Researcher: The target is the flagellar secretion chaperone FliS from Succinivibrionaceae.

Target sequence: MYGRNLRAYQKTNLEAELSVADPHRIVQMMFEGLLERLAQIKGAIERKDYAYKADRVTKALGIVNGLQSALDRSQDPELYERMYALYDYLKELINRASMDLTMEPLDEAARLIAPIKQAWDKITPEAKAEAYARQHG

Starting minibinder: MSEFEREYAKLSGAARRFLDIALGDEPYDDEEFKEATEELAEALKRFVSRNYGNSSYSLSMIKGALENALEEYKSL

Here is the predicted structure of the unmutated complex.
Amino acid sequence: MYGRNLRAYQKTNLEAELSVADPHRIVQMMFEGLLERLAQIKGAIERKDYAYKADRVTKALGIVNGLQSALDRSQDPELYERMYALYDYLKELINRASMDLTMEPLDEAARLIAPIKQAWDKITPEAKAEAYARQHG
Amino acid sequence: MSEFEREYAKLSGAARRFLDIALGDEPYDDEEFKEATEELAEALKRFVSRNYGNSSYSLSMIKGALENALEEYKSL
Repeated sequence: MYGRNLRAYQKTNLEAELSVADPHRIVQMMFEGLLERLAQIKGAIERKDYAYKADRVTKALGIVNGLQSALDRSQDPELYERMYALYDYLKELINRASMDLTMEPLDEAARLIAPIKQAWDKITPEAKAEAYARQHG
Repeated sequence: MSEFEREYAKLSGAARRFLDIALGDEPYDDEEFKEATEELAEALKRFVSRNYGNSSYSLSMIKGALENALEEYKSL
């Protein structure tokens, strides 16, 4: 019946998601949260709510830092370096929007993340297994 | 066995700590958020590398998406 503090901002959905923690889903939630934070920063700039903007910027940068730090160089160093540079650029865009109080860098950040998130969303054990079976079928 | 269960519990705990701050509205300490970020990133790196990062299919899809994004902006 009663939830925890997590109920206050993500309700029981976060508790349910994390009770069967899937690292693929955790990263999906990070991409989703990042896009939501970018939209919230835009709204805060429009409303001139600079305290809320600063809070959302900190959280957006935290999500990007988490994604960047989770990169693993061992399998494909070239991909690692390019993804690392992409995340650095996302942080530059977010900081630019915050410093200049402009929204265009946030739109660019969202456009850069969208195809990465789309590709990540397609990577599932079932989808991978089904694609392999079709290619050999 | 207990090795997998420990890594799973560590990932779940780190994710809860990080996402509670990153997606929430509660007050937080900057140092706590930095620590939560580092813990989640390390747990994700270990778990994803061992379970997803070795898959050439997953790497190929991510590389393709990255190449498309970089081509569009030509600045990375």

Modeller: All structures and outcomes here are computed predictions, not measurements.

Researcher: What does L66Q do? The binder's Leu66, in helix 3, sits against the target's Leu79, Arg82, Met83, Leu86 and Ile116.

Modeller: The modelled interface deteriorates, so leucine stays. Gln66 touches only Leu79, and its polar amide probably suits this largely hydrophobic patch poorly.

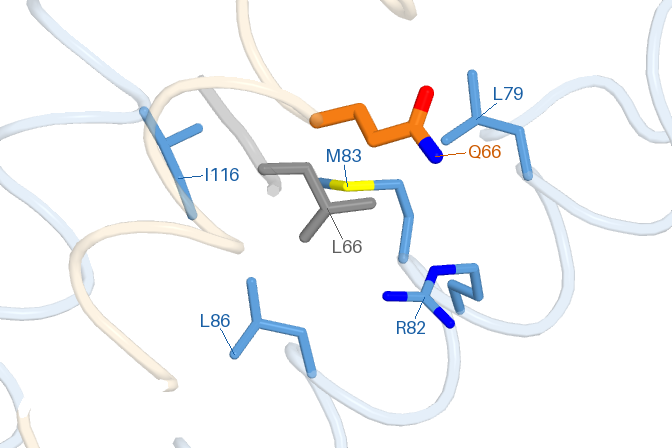
L66Q (old side chain gray, new orange) beside target Leu79, Arg82, Met83, Leu86 and Ile116 (blue). The close-ups each come from a single predicted structure, whose polar contacts are dashed; some don't hold up in repeat predictions, and the text doesn't count them.

Researcher: What about F33S, L40I, L44V and S58P together? In binder helix 2, Phe33 touches target Thr58, Lys59 and Gly62, Leu40 touches target Met30, and Leu44 meets target Pro23, Ile26, Val27 and Ala70. Loop residue Ser58 grazes target Ile123 and Lys128.

Modeller: Predicted affinity is far lower, and the mutant is dropped. It cannot be placed reliably on the target. Lost hydrophobic packing is a plausible cause, but no single change can be blamed.

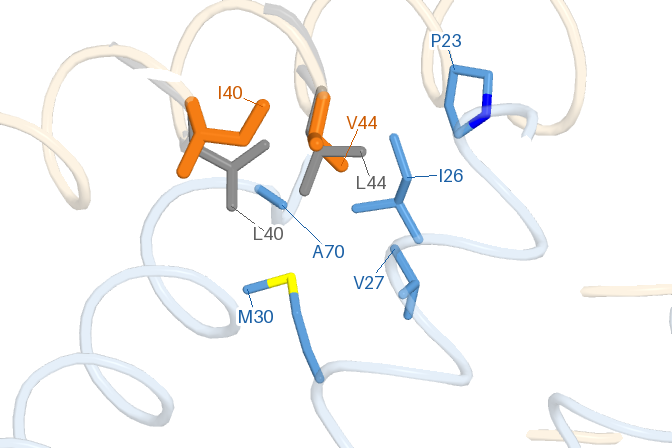
L44V and L40I with target Pro23, Ile26, Val27, Met30 and Ala70.

Researcher: And Y8K? Tyr8, in binder helix 1, hydrogen-bonds to the backbone of target Ser19 and rests on Val20 and Ala21.

Modeller: Predicted affinity is about the same, and tyrosine stays. Lys8 keeps only Ala21, while binder Glu67 gains a salt bridge to target Arg82. The ring seems dispensable here.

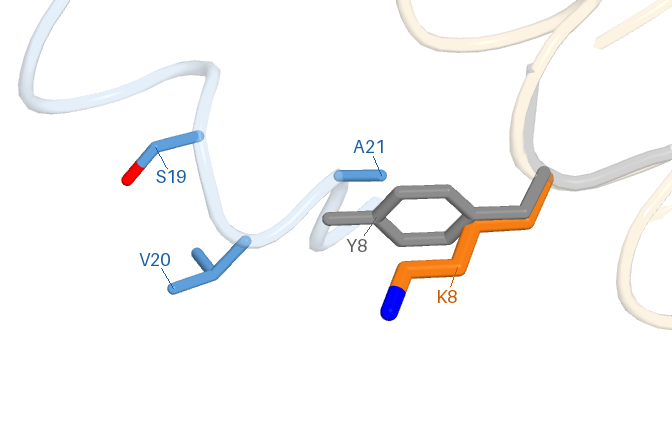
Y8K with target Ser19, Val20 and Ala21.

Researcher: How does D25Q fare? The binder's loop residue Asp25 forms a salt bridge with target Arg56.

Modeller: The mutant is predicted to bind more weakly and is set aside. Its placement is uncertain, but neutral glutamine cannot form that salt bridge, which may explain the loss.

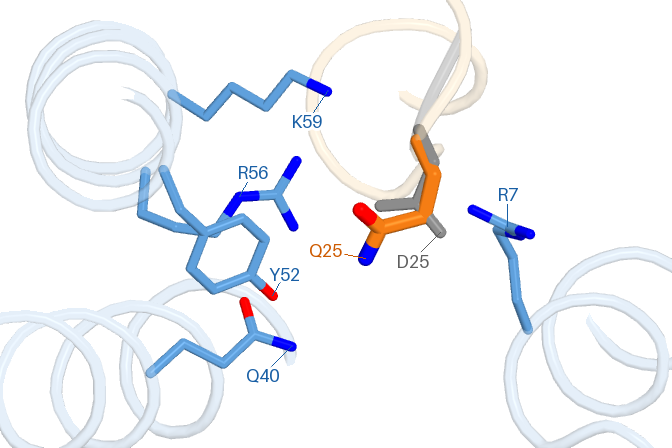
D25Q with target Arg56 and nearby Arg7, Gln40, Tyr52 and Lys59.

Researcher: What of E26D with N51H? Neither binder residue, Glu26 in a loop or Asn51 in helix 2, touches the target consistently.

Modeller: The modelled interface improves, making this the best design so far. His51 lies against target Gln135 and hydrogen-bonds to it, while Asp26 has no stable partner. The histidine contact may help, though the changes are not separated.

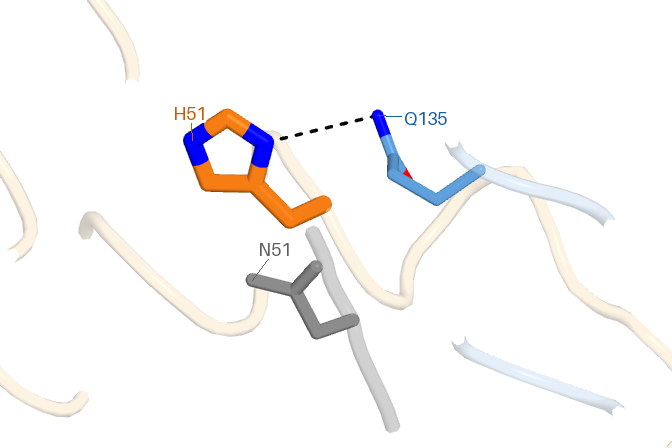
N51H with target Gln135.

Researcher: From there, what do L23A and F33L do? Binder Leu23, in helix 1, touches target Gly33, and its backbone hydrogen-bonds to target Arg37. Binder Phe33 still covers target Thr58, Lys59 and Gly62.

Modeller: By the model, this mutant is far less likely to bind, so neither is kept. No reliable arrangement emerges. Both side chains shrink, possibly leaving gaps over the target's glycines, which have no side chains to fill them.

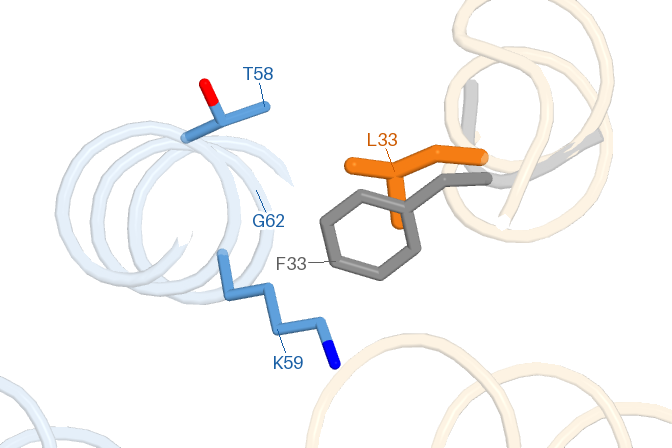
F33L with target Thr58, Lys59 and Gly62.

Researcher: And R50H with E72F? Binder Arg50, in helix 2, brushes target Gln135, and Glu72, in helix 3, brushes target Pro115.

Modeller: Predicted affinity is lower, and both are discarded. His50 has no lasting contact, Phe72 leans on target Arg111, and binder Lys63 loses its salt bridge to target Asp76. That loss may outweigh the new packing.

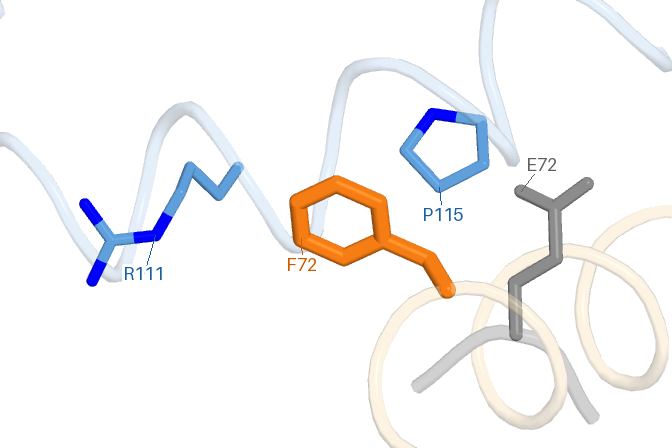
E72F with target Arg111 and Pro115.

Researcher: What about Y28H, F33L, L59F and L70F? The binder's loop residue Tyr28 hydrogen-bonds to target Asp55 and, like Phe33, covers target Thr58 and Lys59. Loop residue Leu59 touches target Gln75, and Leu70 in helix 3 grazes target Arg82.

Modeller: The modelled interface deteriorates sharply, and none is kept. His28 preserves the tyrosine's contacts, Phe59 reaches target Leu79 and Phe70 rests on Arg82, but Leu33 holds only Thr58. Losing the Phe33 ring is a suspect, although that change never occurs alone.

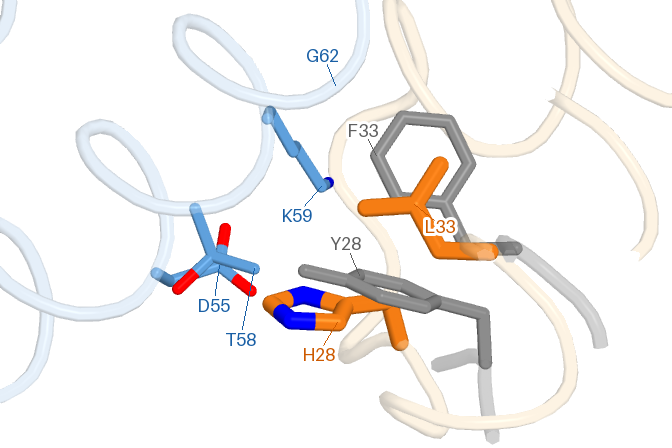
Y28H and F33L with target Asp55, Thr58, Lys59 and Gly62.

Researcher: How about F4Y, H51K, G53D and N54W? Binder Phe4, in helix 1, touches target Tyr132, and His51 engages target Gln135. In the binder's loop, Gly53 skims target Gln75 and Asn54 has no regular partner.

Modeller: This mutant is predicted to bind more weakly and is dropped. Trp54 finds target Pro23, but Tyr4 loses Tyr132 and Lys51 hardly reaches Gln135. A looser hold on the target's last helix may be responsible.

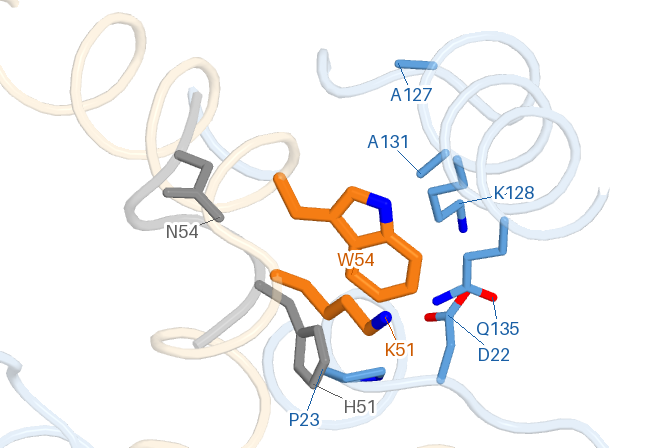
N54W and H51K with target residues including Pro23 and Gln135, the old binder overlaid on the new pose.

Researcher: And L11M, Y28I, H51F and K63R? Binder Leu11, in helix 1, touches target Pro23 and Ile26. Tyr28, His51 and Lys63 make their polar contacts with target Asp55, Gln135 and Asp76, respectively.

Modeller: Binding is less likely, by the model, so the best design so far stands. Met11 and Arg63 preserve the old contacts, but Ile28 loses Asp55 and Phe51 loses Gln135. Neither of those side chains can hydrogen-bond, which probably contributes.

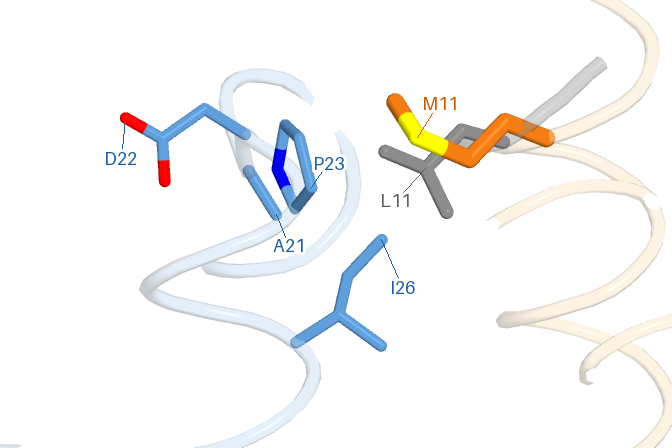
L11M with target Ala21, Asp22, Pro23 and Ile26.

Researcher: What do L19E and L70I do? Binder Leu19, in helix 1, lies against target Met29, while Leu70 only grazes target Arg82.

Modeller: Predicted affinity is much lower, and both leucines stay. There is no dependable pose to inspect. Burying a charge beside methionine would be costly, so L19E is the likelier cause, though it is not isolated.

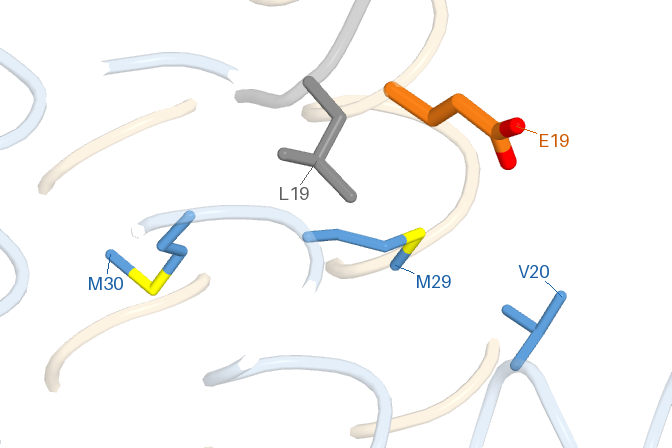
L19E with target Val20, Met29 and Met30.

Researcher: What about H51S alone, replacing the binder histidine that hydrogen-bonds to target Gln135?

Modeller: The modelled interface deteriorates, so histidine stays. Ser51 only skims target Ala131 and Gln135. Serine is probably too short, and the lysine and phenylalanine mutants suggest that size alone is not enough.

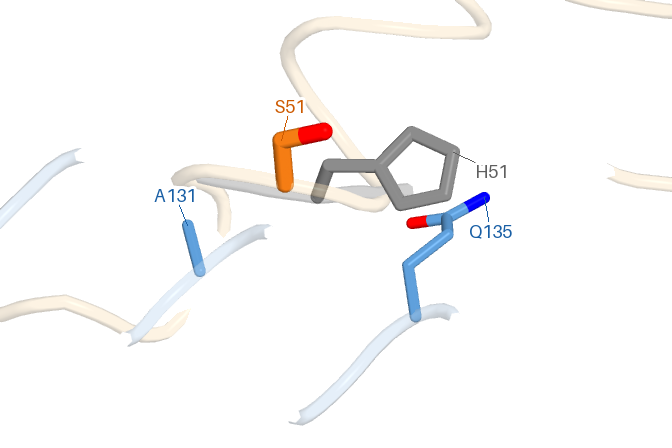
H51S with target Ala131 and Gln135, the old binder overlaid on the new pose.

Researcher: And S49R? Ser49, in binder helix 2, makes glancing contact with target Asp72.

Modeller: The mutant is predicted to bind more tightly and becomes the best design so far. Arg49 forms a salt bridge with Asp72, so its reach and positive charge likely explain the gain. Binder Ser12 also regains a hydrogen bond to the backbone of target Leu18.

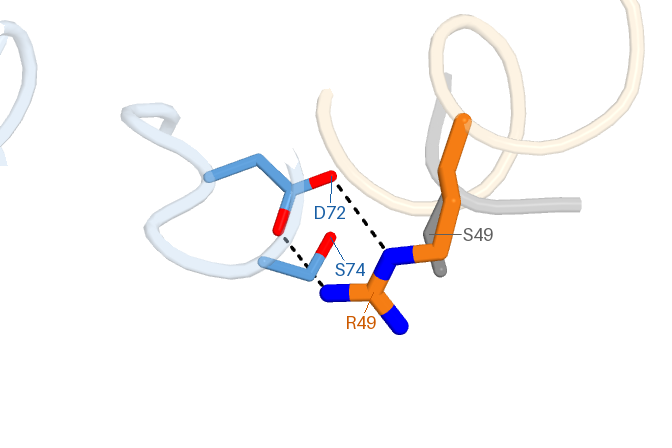
S49R with target Asp72 and Ser74.

Researcher: What happens on adding S12L, S56N, Y57F and N68A? Binder Ser12, in helix 1, makes that hydrogen bond, and loop residue Tyr57 touches target Ile123 and Ala127. Binder Ser56 and Asn68 lack consistent contacts.

Modeller: Predicted affinity is higher, and all four are carried forward. Phe57 nestles among target Pro23, His24, Trp120, Ile123 and Lys128. Leu12 gives up the hydrogen bond for light contacts, while Asn56 and Ala68 remain unengaged. Removing the hydroxyl may let the ring at 57 settle deeper, but the gain belongs to the whole set.

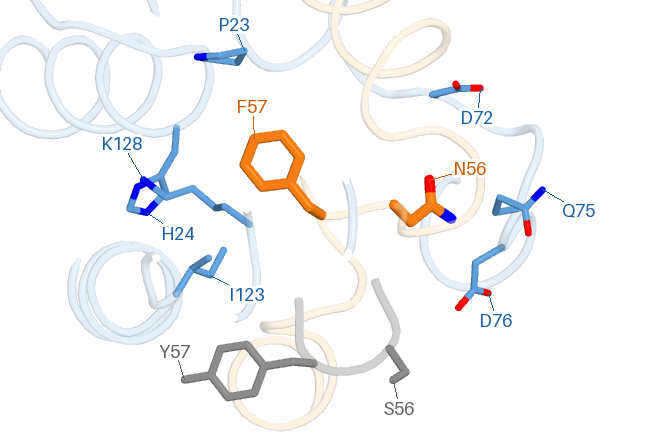
Y57F and S56N with target residues including Pro23, His24, Ile123 and Lys128, the old binder overlaid on the new pose.

Researcher: How does L59P fare? Binder Leu59 now rests on target Leu71 and Leu79.

Modeller: It is predicted to bind far more weakly, so leucine stays. Pro59 makes no lasting contact, and binder His51 and Tyr73 lose target Tyr132 and Glu108, respectively. Proline probably both removes a hydrophobic anchor and distorts the loop.

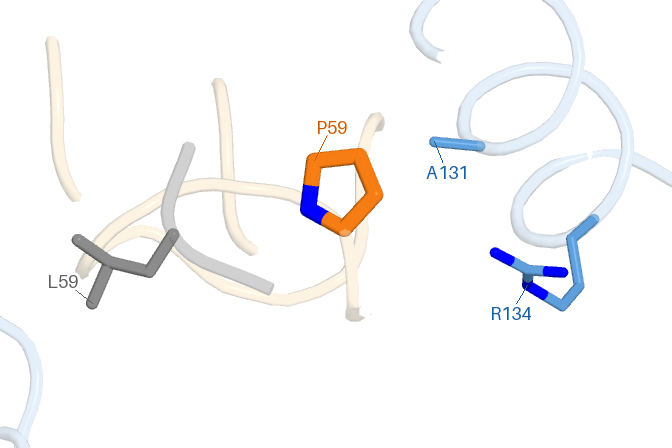
L59P with target Ala131 and Arg134, the old binder overlaid on the new pose.

Researcher: And F4Y by itself? Binder Phe4 sits against target Tyr132.

Modeller: Predicted affinity is essentially unchanged, and phenylalanine stays. Tyr4 keeps the contact, so either ring seems to serve in this design.

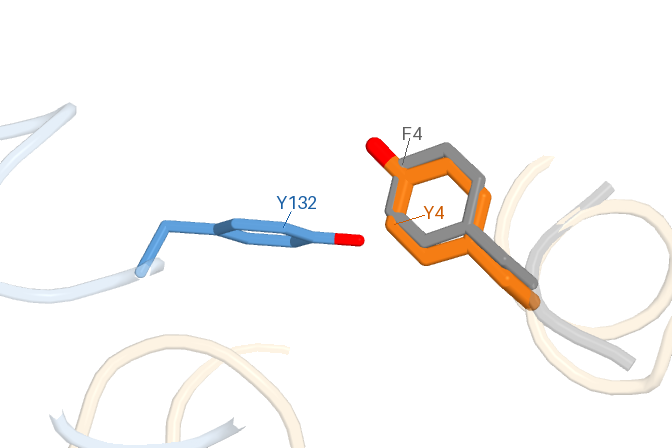
F4Y with target Tyr132.

Researcher: Which design is best overall?

Modeller: The one carrying S12L, E26D, S49R, N51H, S56N, Y57F and N68A. Its interface is confidently modelled, and its predicted affinity is far higher than the starting design's.

Final sequence: MSEFEREYAKLLGAARRFLDIALGDDPYDDEEFKEATEELAEALKRFVRRHYGNSNFSLSMIKGALEAALEEYKSL

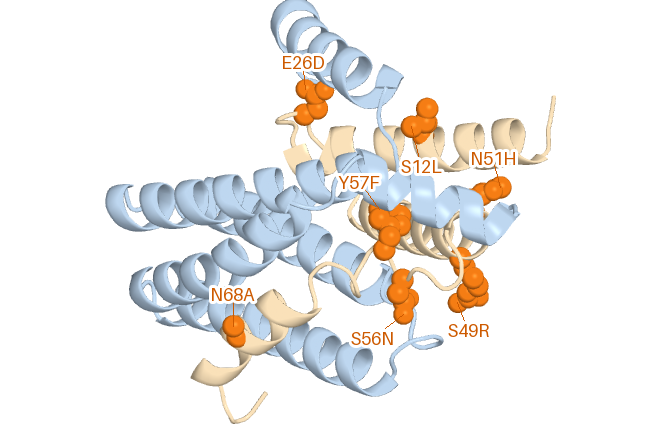
The final complex, with the target pale blue, the binder pale orange and the changed side chains as orange spheres.

Researcher: What does this target want from a binder?

Modeller: The predictions favor hydrophobic packing supported by salt bridges. Single changes support binder Leu59 and Leu66 around target Leu79, an acidic residue at 25 facing target Arg56, and arginine at 49 facing target Asp72. Histidine is favored over serine at binder position 51, where it ends up against target Tyr132 and His136.

Combined changes suggest, less firmly, keeping the binder's Phe33 and Phe57 rings, its leucines at 19, 23, 40 and 44, and a hydrogen-bonding ring at 28 for target Asp55. Binder positions 4 and 8 tolerate tyrosine and lysine, respectively. The predictions argue against putting polar or smaller side chains into the main hydrophobic contacts, neutralizing binder Asp25, or placing proline at 59.